Student: The target is nucleoside diphosphate kinase from Equus: MANVERTFIAIKPDGVQRSLVGEIIKRFEQKGFRLVAMKLLQASEDLLKQHYVDLKDRPFFPGLVKYMHSGPIVAMVWEGLNVVKTGRVMLGETNPADSKPGTIRGDFCIQVGRNIIHGSDSVKSAEKEISLWFKPEELVDYKSCAFDWIYE

The starting minibinder is: SPYDRRPGESHAEWIERLRERMMEESVEYIARTIIKKGQTLEQYEKLGKHEPAIDAMGMDEDELMRRVDRRLRALQ

The two are predicted to dock like this:
Amino acid sequence: MANVERTFIAIKPDGVQRSLVGEIIKRFEQKGFRLVAMKLLQASEDLLKQHYVDLKDRPFFPGLVKYMHSGPIVAMVWEGLNVVKTGRVMLGETNPADSKPGTIRGDFCIQVGRNIIHGSDSVKSAEKEISLWFKPEELVDYKSCAFDWIYE
Amino acid sequence: SPYDRRPGESHAEWIERLRERMMEESVEYIARTIIKKGQTLEQYEKLGKHEPAIDAMGMDEDELMRRVDRRLRALQ
Repeated sequence: MANVERTFIAIKPDGVQRSLVGEIIKRFEQKGFRLVAMKLLQASEDLLKQHYVDLKDRPFFPGLVKYMHSGPIVAMVWEGLNVVKTGRVMLGETNPADSKPGTIRGDFCIQVGRNIIHGSDSVKSAEKEISLWFKPEELVDYKSCAFDWIYE
Repeated sequence: SPYDRRPGESHAEWIERLRERMMEESVEYIARTIIKKGQTLEQYEKLGKHEPAIDAMGMDEDELMRRVDRRLRALQ
């Protein structure tokens, strides 16, 4: 069941505006993860308040919601073995200056305020985020023809 | 609201103002929390991770902590 683990990945407004959507998708596909769902959307403030509910008592919370509402986001669900942890490794460090070459932030970002992407920090967080951002019918159930070439 | 884009403000200007405001709010919150709990900045850093705030907001953690340290000195 570990190879059916899923993570939520969101390309933030800066990543979308910089036309990095295709490159980010390419990296997850080349790693061997299966795309389960994807949409481009203007996230509502209500959706963002729920996404960041653990931060609701922080003074920056209203600003964070406004920032993430300021432009379009690409929301995605990816599936595969250890995809939550591996996905975070592929993103790099929060501060691009600390991110290694080969990671998304290390390759495409310079400043921490423009770090382009979000990924779930745990399986539990991923399950919550997926159910929040996607209806069950938006998750696509298909078998990859490459499965036996990726997994032993 | 101080978070809304102002008349005549470009998107880039608005986003930078939001980010600076959020930094200032976070600095004040953290400094006041440290004082209330009777901690040092070092103790606070070991307990916590500001990762949700830093990651979500795209904050420079070193700059945030430098500003918190400066604010603590001003409050004490």

Tutor: All the structures and binding outcomes we discuss are computed, not measured.

Student: The first variant has L18Y, S26N and P52W. Binder L18 rests against target K66 and Y67, S26 grazes target F60, and P52 meets target L55. Does it hold on more tightly?

Tutor: Seemingly not; its predicted grip loosens, and it has no reliable placement on the target. Two larger aromatic side chains may crowd the interface, but no single mutation can be blamed. The starting design remains our template, the best so far.

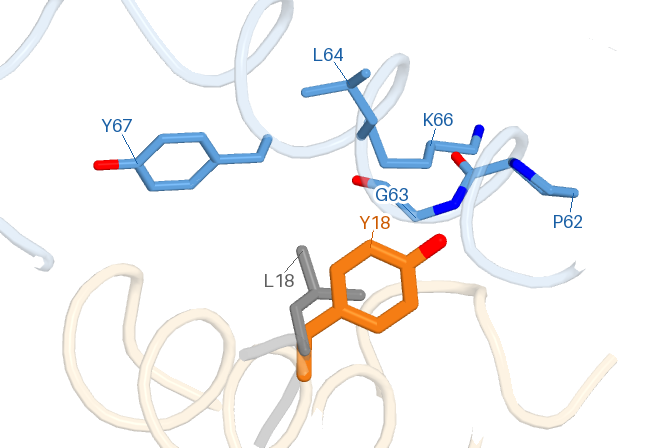
L18Y, with the variant overlaid on the earlier pose, near target G63, K66 and Y67; the old side chain is gray, the new one orange and target residues blue. Throughout, dashed lines are the polar contacts of just the one model drawn; the text counts only contacts that most of the models share.

Student: Binder E16 forms a salt bridge with target R114, R19 lies against G113 near that same positive charge, and A56 touches Y52 and L64. Do E16L, R19H and A56L leave affinity intact?

Tutor: No, predicted affinity drops, and the binding mode is uncertain. Leucine cannot keep the salt bridge and may be too large at 56, though these effects are inseparable here.

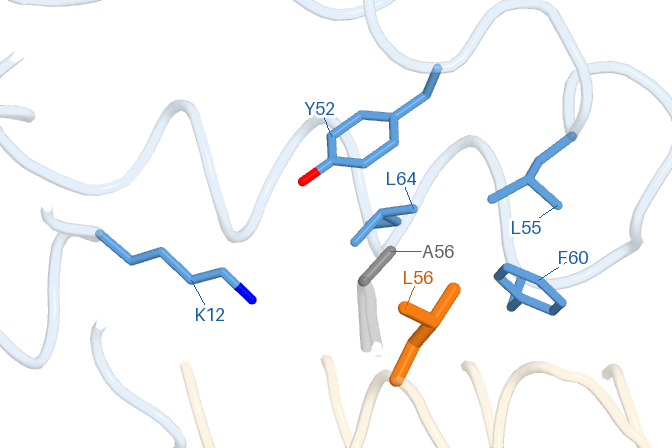
A56L beside target Y52, L55, F60 and L64.

Student: Binder D60, in a loop, only brushes target N95 and V112. Would you estimate that D60I improves, impairs or maintains binding?

Tutor: It likely impairs it, leaving no dependable pose. Such light contacts don't explain that; perhaps aspartate supports the loop's shape in a way that branched, nonpolar isoleucine cannot.

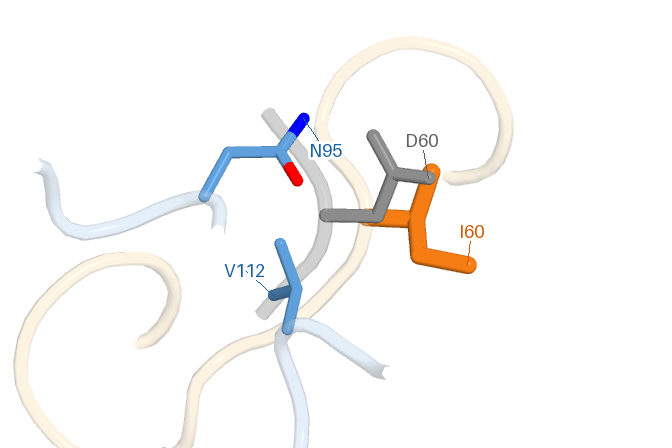
D60I near target N95 and V112.

Student: Binder R19 meets target G113, E25 lies on P59, and D55 hydrogen-bonds to T94. Do R19S, E25H and D55P improve complementarity?

Tutor: No, predicted binding worsens, with no trustworthy arrangement of the complex. Proline removes the hydrogen-bonding side chain and may distort the third helix, but the other mutations could contribute.

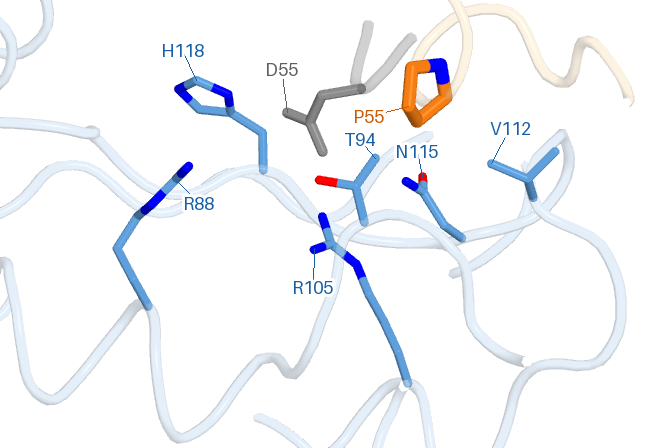
D55P with target R88, T94 and V112.

Student: Binder E51, in the third helix, makes no lasting contact with the target. Does E51I tighten the hold?

Tutor: Seemingly not; the modelled grip stays similar, so the template stands. Isoleucine makes no lasting contact either, which probably explains the tolerance, although binder R19 now meets target Y67.

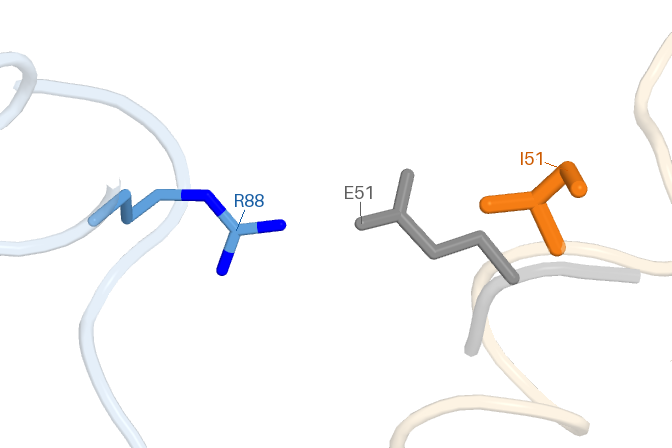
E51I with target R88.

Student: Back to binder L18, against target K66 and Y67. Does L18Q alone leave affinity intact?

Tutor: No, computed affinity drops, and the pose becomes unclear. Glutamine is similar in size but polar, suggesting that leucine's hydrophobicity matters, either at the interface or within the binder's fold.

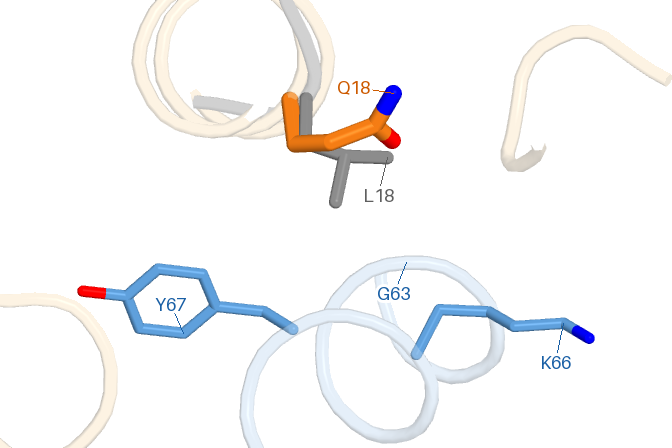
L18Q beside target G63, K66 and Y67.

Student: Next come L18R, Y29F and A56D. Besides that leucine, they replace binder Y29, against target R58 and P59, and A56, against Y52 and L64. What is your estimate?

Tutor: They likely impair binding, and no convincing pose emerges. Placing charges at two nonpolar contacts seems costlier than losing a tyrosine hydroxyl, but that is an inference.

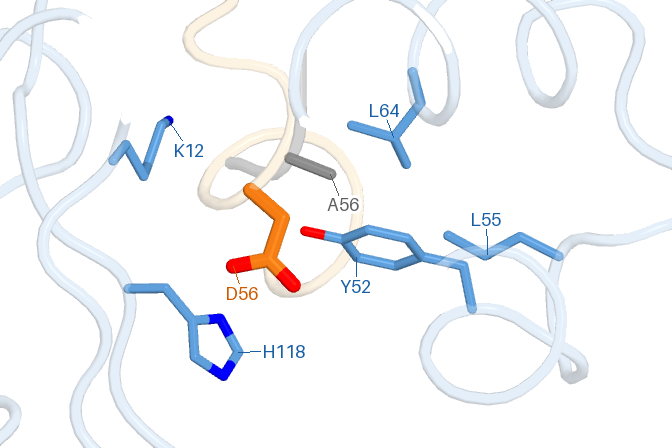
A56D among target Y52, L55 and L64.

Student: Binder S26, in the first helix, just grazes target F60. Does S26E improve complementarity?

Tutor: Yes, predicted binding improves, and this becomes the template. E26 forms a salt bridge with target R58 and leans on F60, while binder R19 picks up Y67. Glutamate apparently has the reach that serine lacks, with methylenes for the ring and a carboxylate for the arginine.

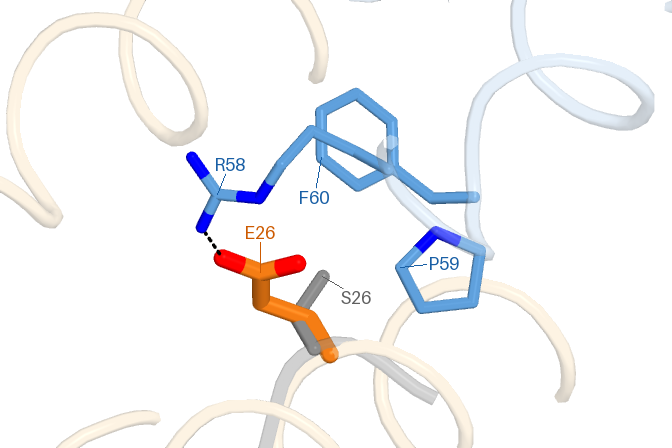
S26E with target R58, P59 and F60.

Student: Binder H11 touches target S70, D55 hydrogen-bonds to T94, and M59 skims V112. Does a variant with H11W, D55E and M59F hold more tightly?

Tutor: Seemingly yes, by prediction, and all three carry forward. W11 lies against target Y67 and R114 and hydrogen-bonds to S70, whereas E55 only brushes R88 and T94, and F59 still skims V112. Binder A56 gains target F60 and M57 gains G63, while L18 loses K66 and Y67. The broad indole ring is a plausible contributor, but no variant isolates it.

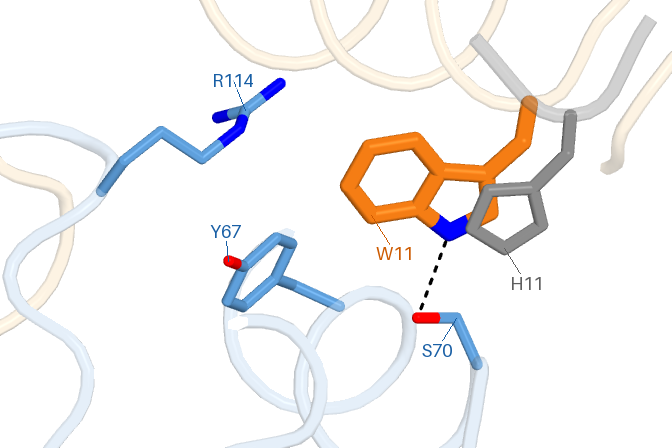
H11W with target Y67, S70 and R114.

Student: Binder K49 has a backbone hydrogen bond to target R58, P52 lightly touches L55, R58 and F60, and A56 contacts F60 and L64. Do K49A, P52L and A56E leave affinity intact?

Tutor: No, predicted affinity drops, so we keep the template. L52 settles on target L55, and E56 hydrogen-bonds to Y52 and touches L64, but the bond to R58 disappears. Burying a carboxylate may cost more than the new contacts repay. Every replacement of A56 so far has fared worse, though always alongside other mutations.

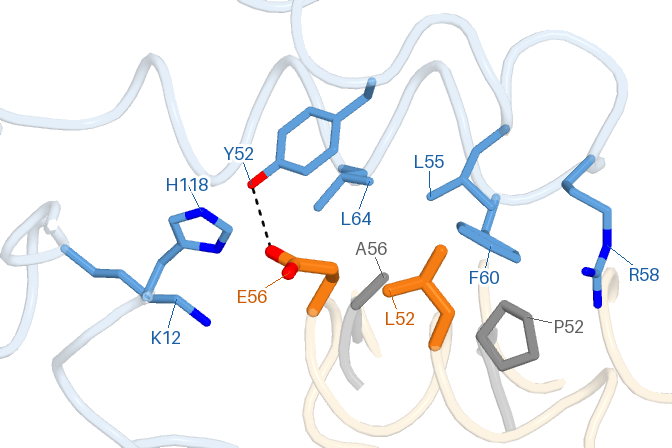
A56E and P52L near target Y52, L55, R58, F60 and L64.

Student: K49P and P52M change two of those same positions, and I54V replaces a binder residue that grazes target T94 and V112. Does this set improve, impair or maintain binding?

Tutor: It likely impairs it. M52 meets target L55, but P49 only brushes R58, V54 keeps just a faint touch on T94, and binder Y3 loses K66. The missing bond to R58 may matter again, or moving a proline may disturb the helix.

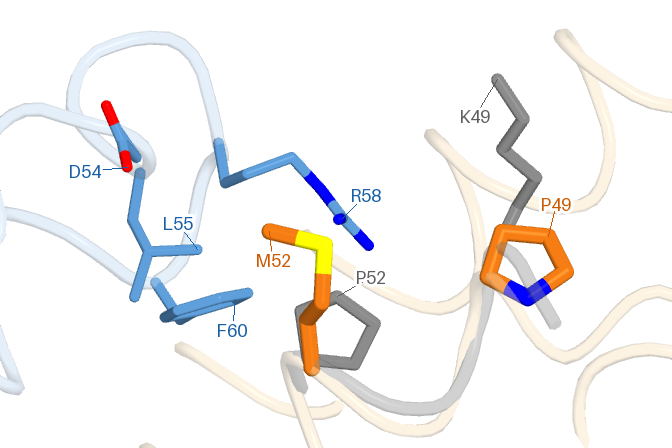
P52M and K49P near target D54, L55, R58 and F60.

Student: Binder M57 lies against target F60, G63 and L64. Does M57V improve complementarity?

Tutor: Yes, computed binding improves, making this the template. V57 keeps only target F60, while binder M22 gains L64 and binder F59 gains F60. Binder A56 loses F60 and L64, and K49 loses its bond to R58, so that bond is evidently dispensable. The compact valine may let its neighbors settle better.

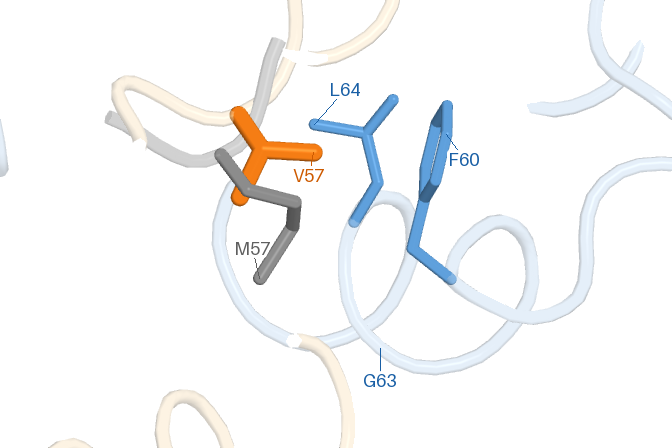
M57V beside target F60, G63 and L64.

Student: Binder Y3 rests on target P62 and K66, D4 forms a salt bridge with K66, and R19 sits near the like-charged R114. Do Y3W, D4E and R19Q tighten the hold?

Tutor: Seemingly yes; the modelled grip strengthens, and all three join the template. W3 spans target P62, G63 and K66, E4 keeps the salt bridge, and Q19 just brushes G113 and R114. Binder W14 gains K66, although M22 loses L64 and E55 loses a hydrogen bond to T94. Wider aromatic coverage and less charge repulsion could both help.

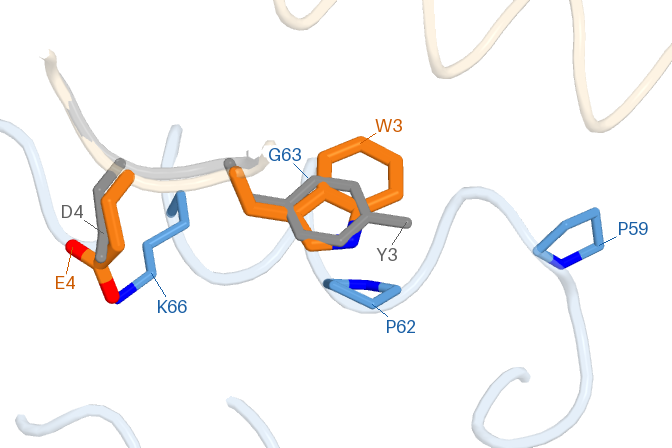
Y3W and D4E with target P62, G63 and K66.

Student: Now W3L, Q19K and P52K. Binder W3 covers target P62, G63 and K66, Q19 brushes G113 and R114, and P52 grazes L55. Is affinity intact?

Tutor: Yes, predicted affinity is about the same, and the template stays. L3 loses target G63, and binder W11 loses Y67. K19 brings positive charge back near R114, but touches Y67 and hydrogen-bonds to the G113 backbone. Salt bridges form between K52 and target D54, and between binder E16 and R114. Gains and losses may cancel.

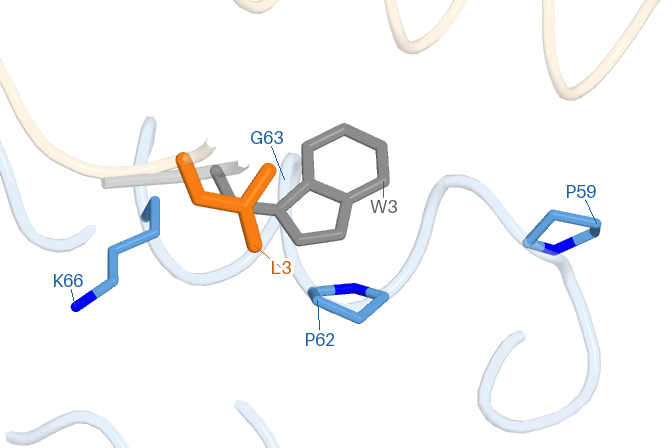
W3L near target P62, G63 and K66.

Student: What is your estimate for W3L with P7E and E25L? Binder W3 has those same contacts, P7 has no steady target partner, and E25 lies on target P59.

Tutor: This likely impairs binding. L3 retains only target P62, and binder W14 loses K66, although L18 regains G63, K66 and Y67. L25 still meets P59, and E7 has no partner. Since W3L was tolerated in other company, it cannot simply be blamed; losing proline may loosen the loop.

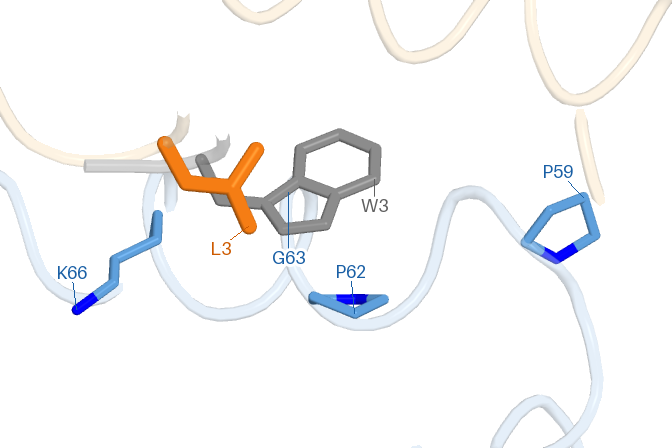
W3L with target P59, P62, G63 and K66.

Student: Binder Y29 lies against target R58 and P59, Y44 grazes R58, and F59 contacts target F60. Do Y29E, Y44R and F59L improve complementarity?

Tutor: No, predicted binding worsens sharply. E29 keeps target P59 but loses R58, R44 has no steady contact, and L59 leaves F60 and merely skims V112. Binder W11 also loses Y67, and W14 loses K66. Removing three aromatic rings together may weaken both the interface and the fold.

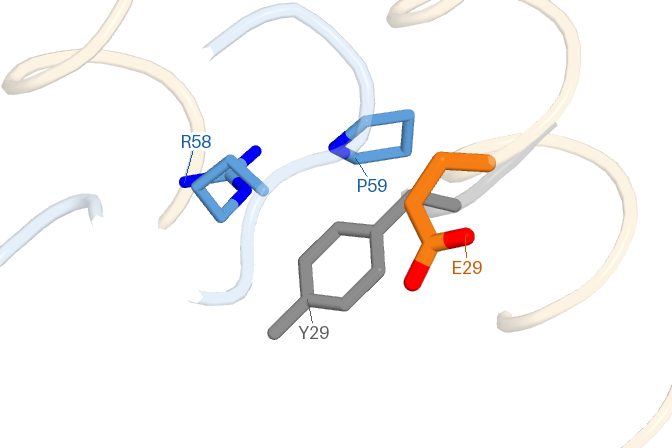
Y29E beside target R58 and P59.

Student: Which design comes out best overall?

Tutor: The template carrying Y3W, D4E, H11W, R19Q, S26E, D55E, M57V and M59F. It is predicted to bind far better than the start, with a confidently modelled interface: SPWERRPGESWAEWIERLQERMMEEEVEYIARTIIKKGQTLEQYEKLGKHEPAIEAVGFDEDELMRRVDRRLRALQ

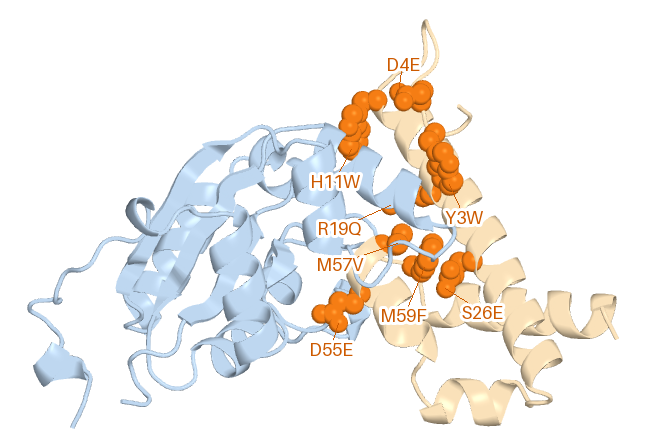
The final complex, with the target pale blue, the binder pale orange and side chains that differ from the start as orange spheres.

Student: What does this target want from a binder?

Tutor: The predictions favor nonpolar cover for target F60, supplied by binder M22, A53, V57 and F59, with compact valine preferred to methionine at 57. They favor aromatic surfaces nearby: binder W3 over target P62, G63 and K66, W11 and W14 around K66, Y67 and S70, and Y29 on R58 and P59. Binder I15 adds contact with Y67, and G58 pairs backbone to backbone with target G113.

Glutamates answer the target's positive charges: binder E26 with R58, E4 with K66, and E55 with R88, though E55 also lies near the negative D121. Of these, only E26 has support from a single mutation.

The clearest things to avoid, by prediction, are glutamine at binder 18 and isoleucine at 60. More tentatively, because the evidence comes from combined mutations, the predictions disfavor bulk or charge at 56, proline at 55, and stripping the rings from 29, 44 and 59 together.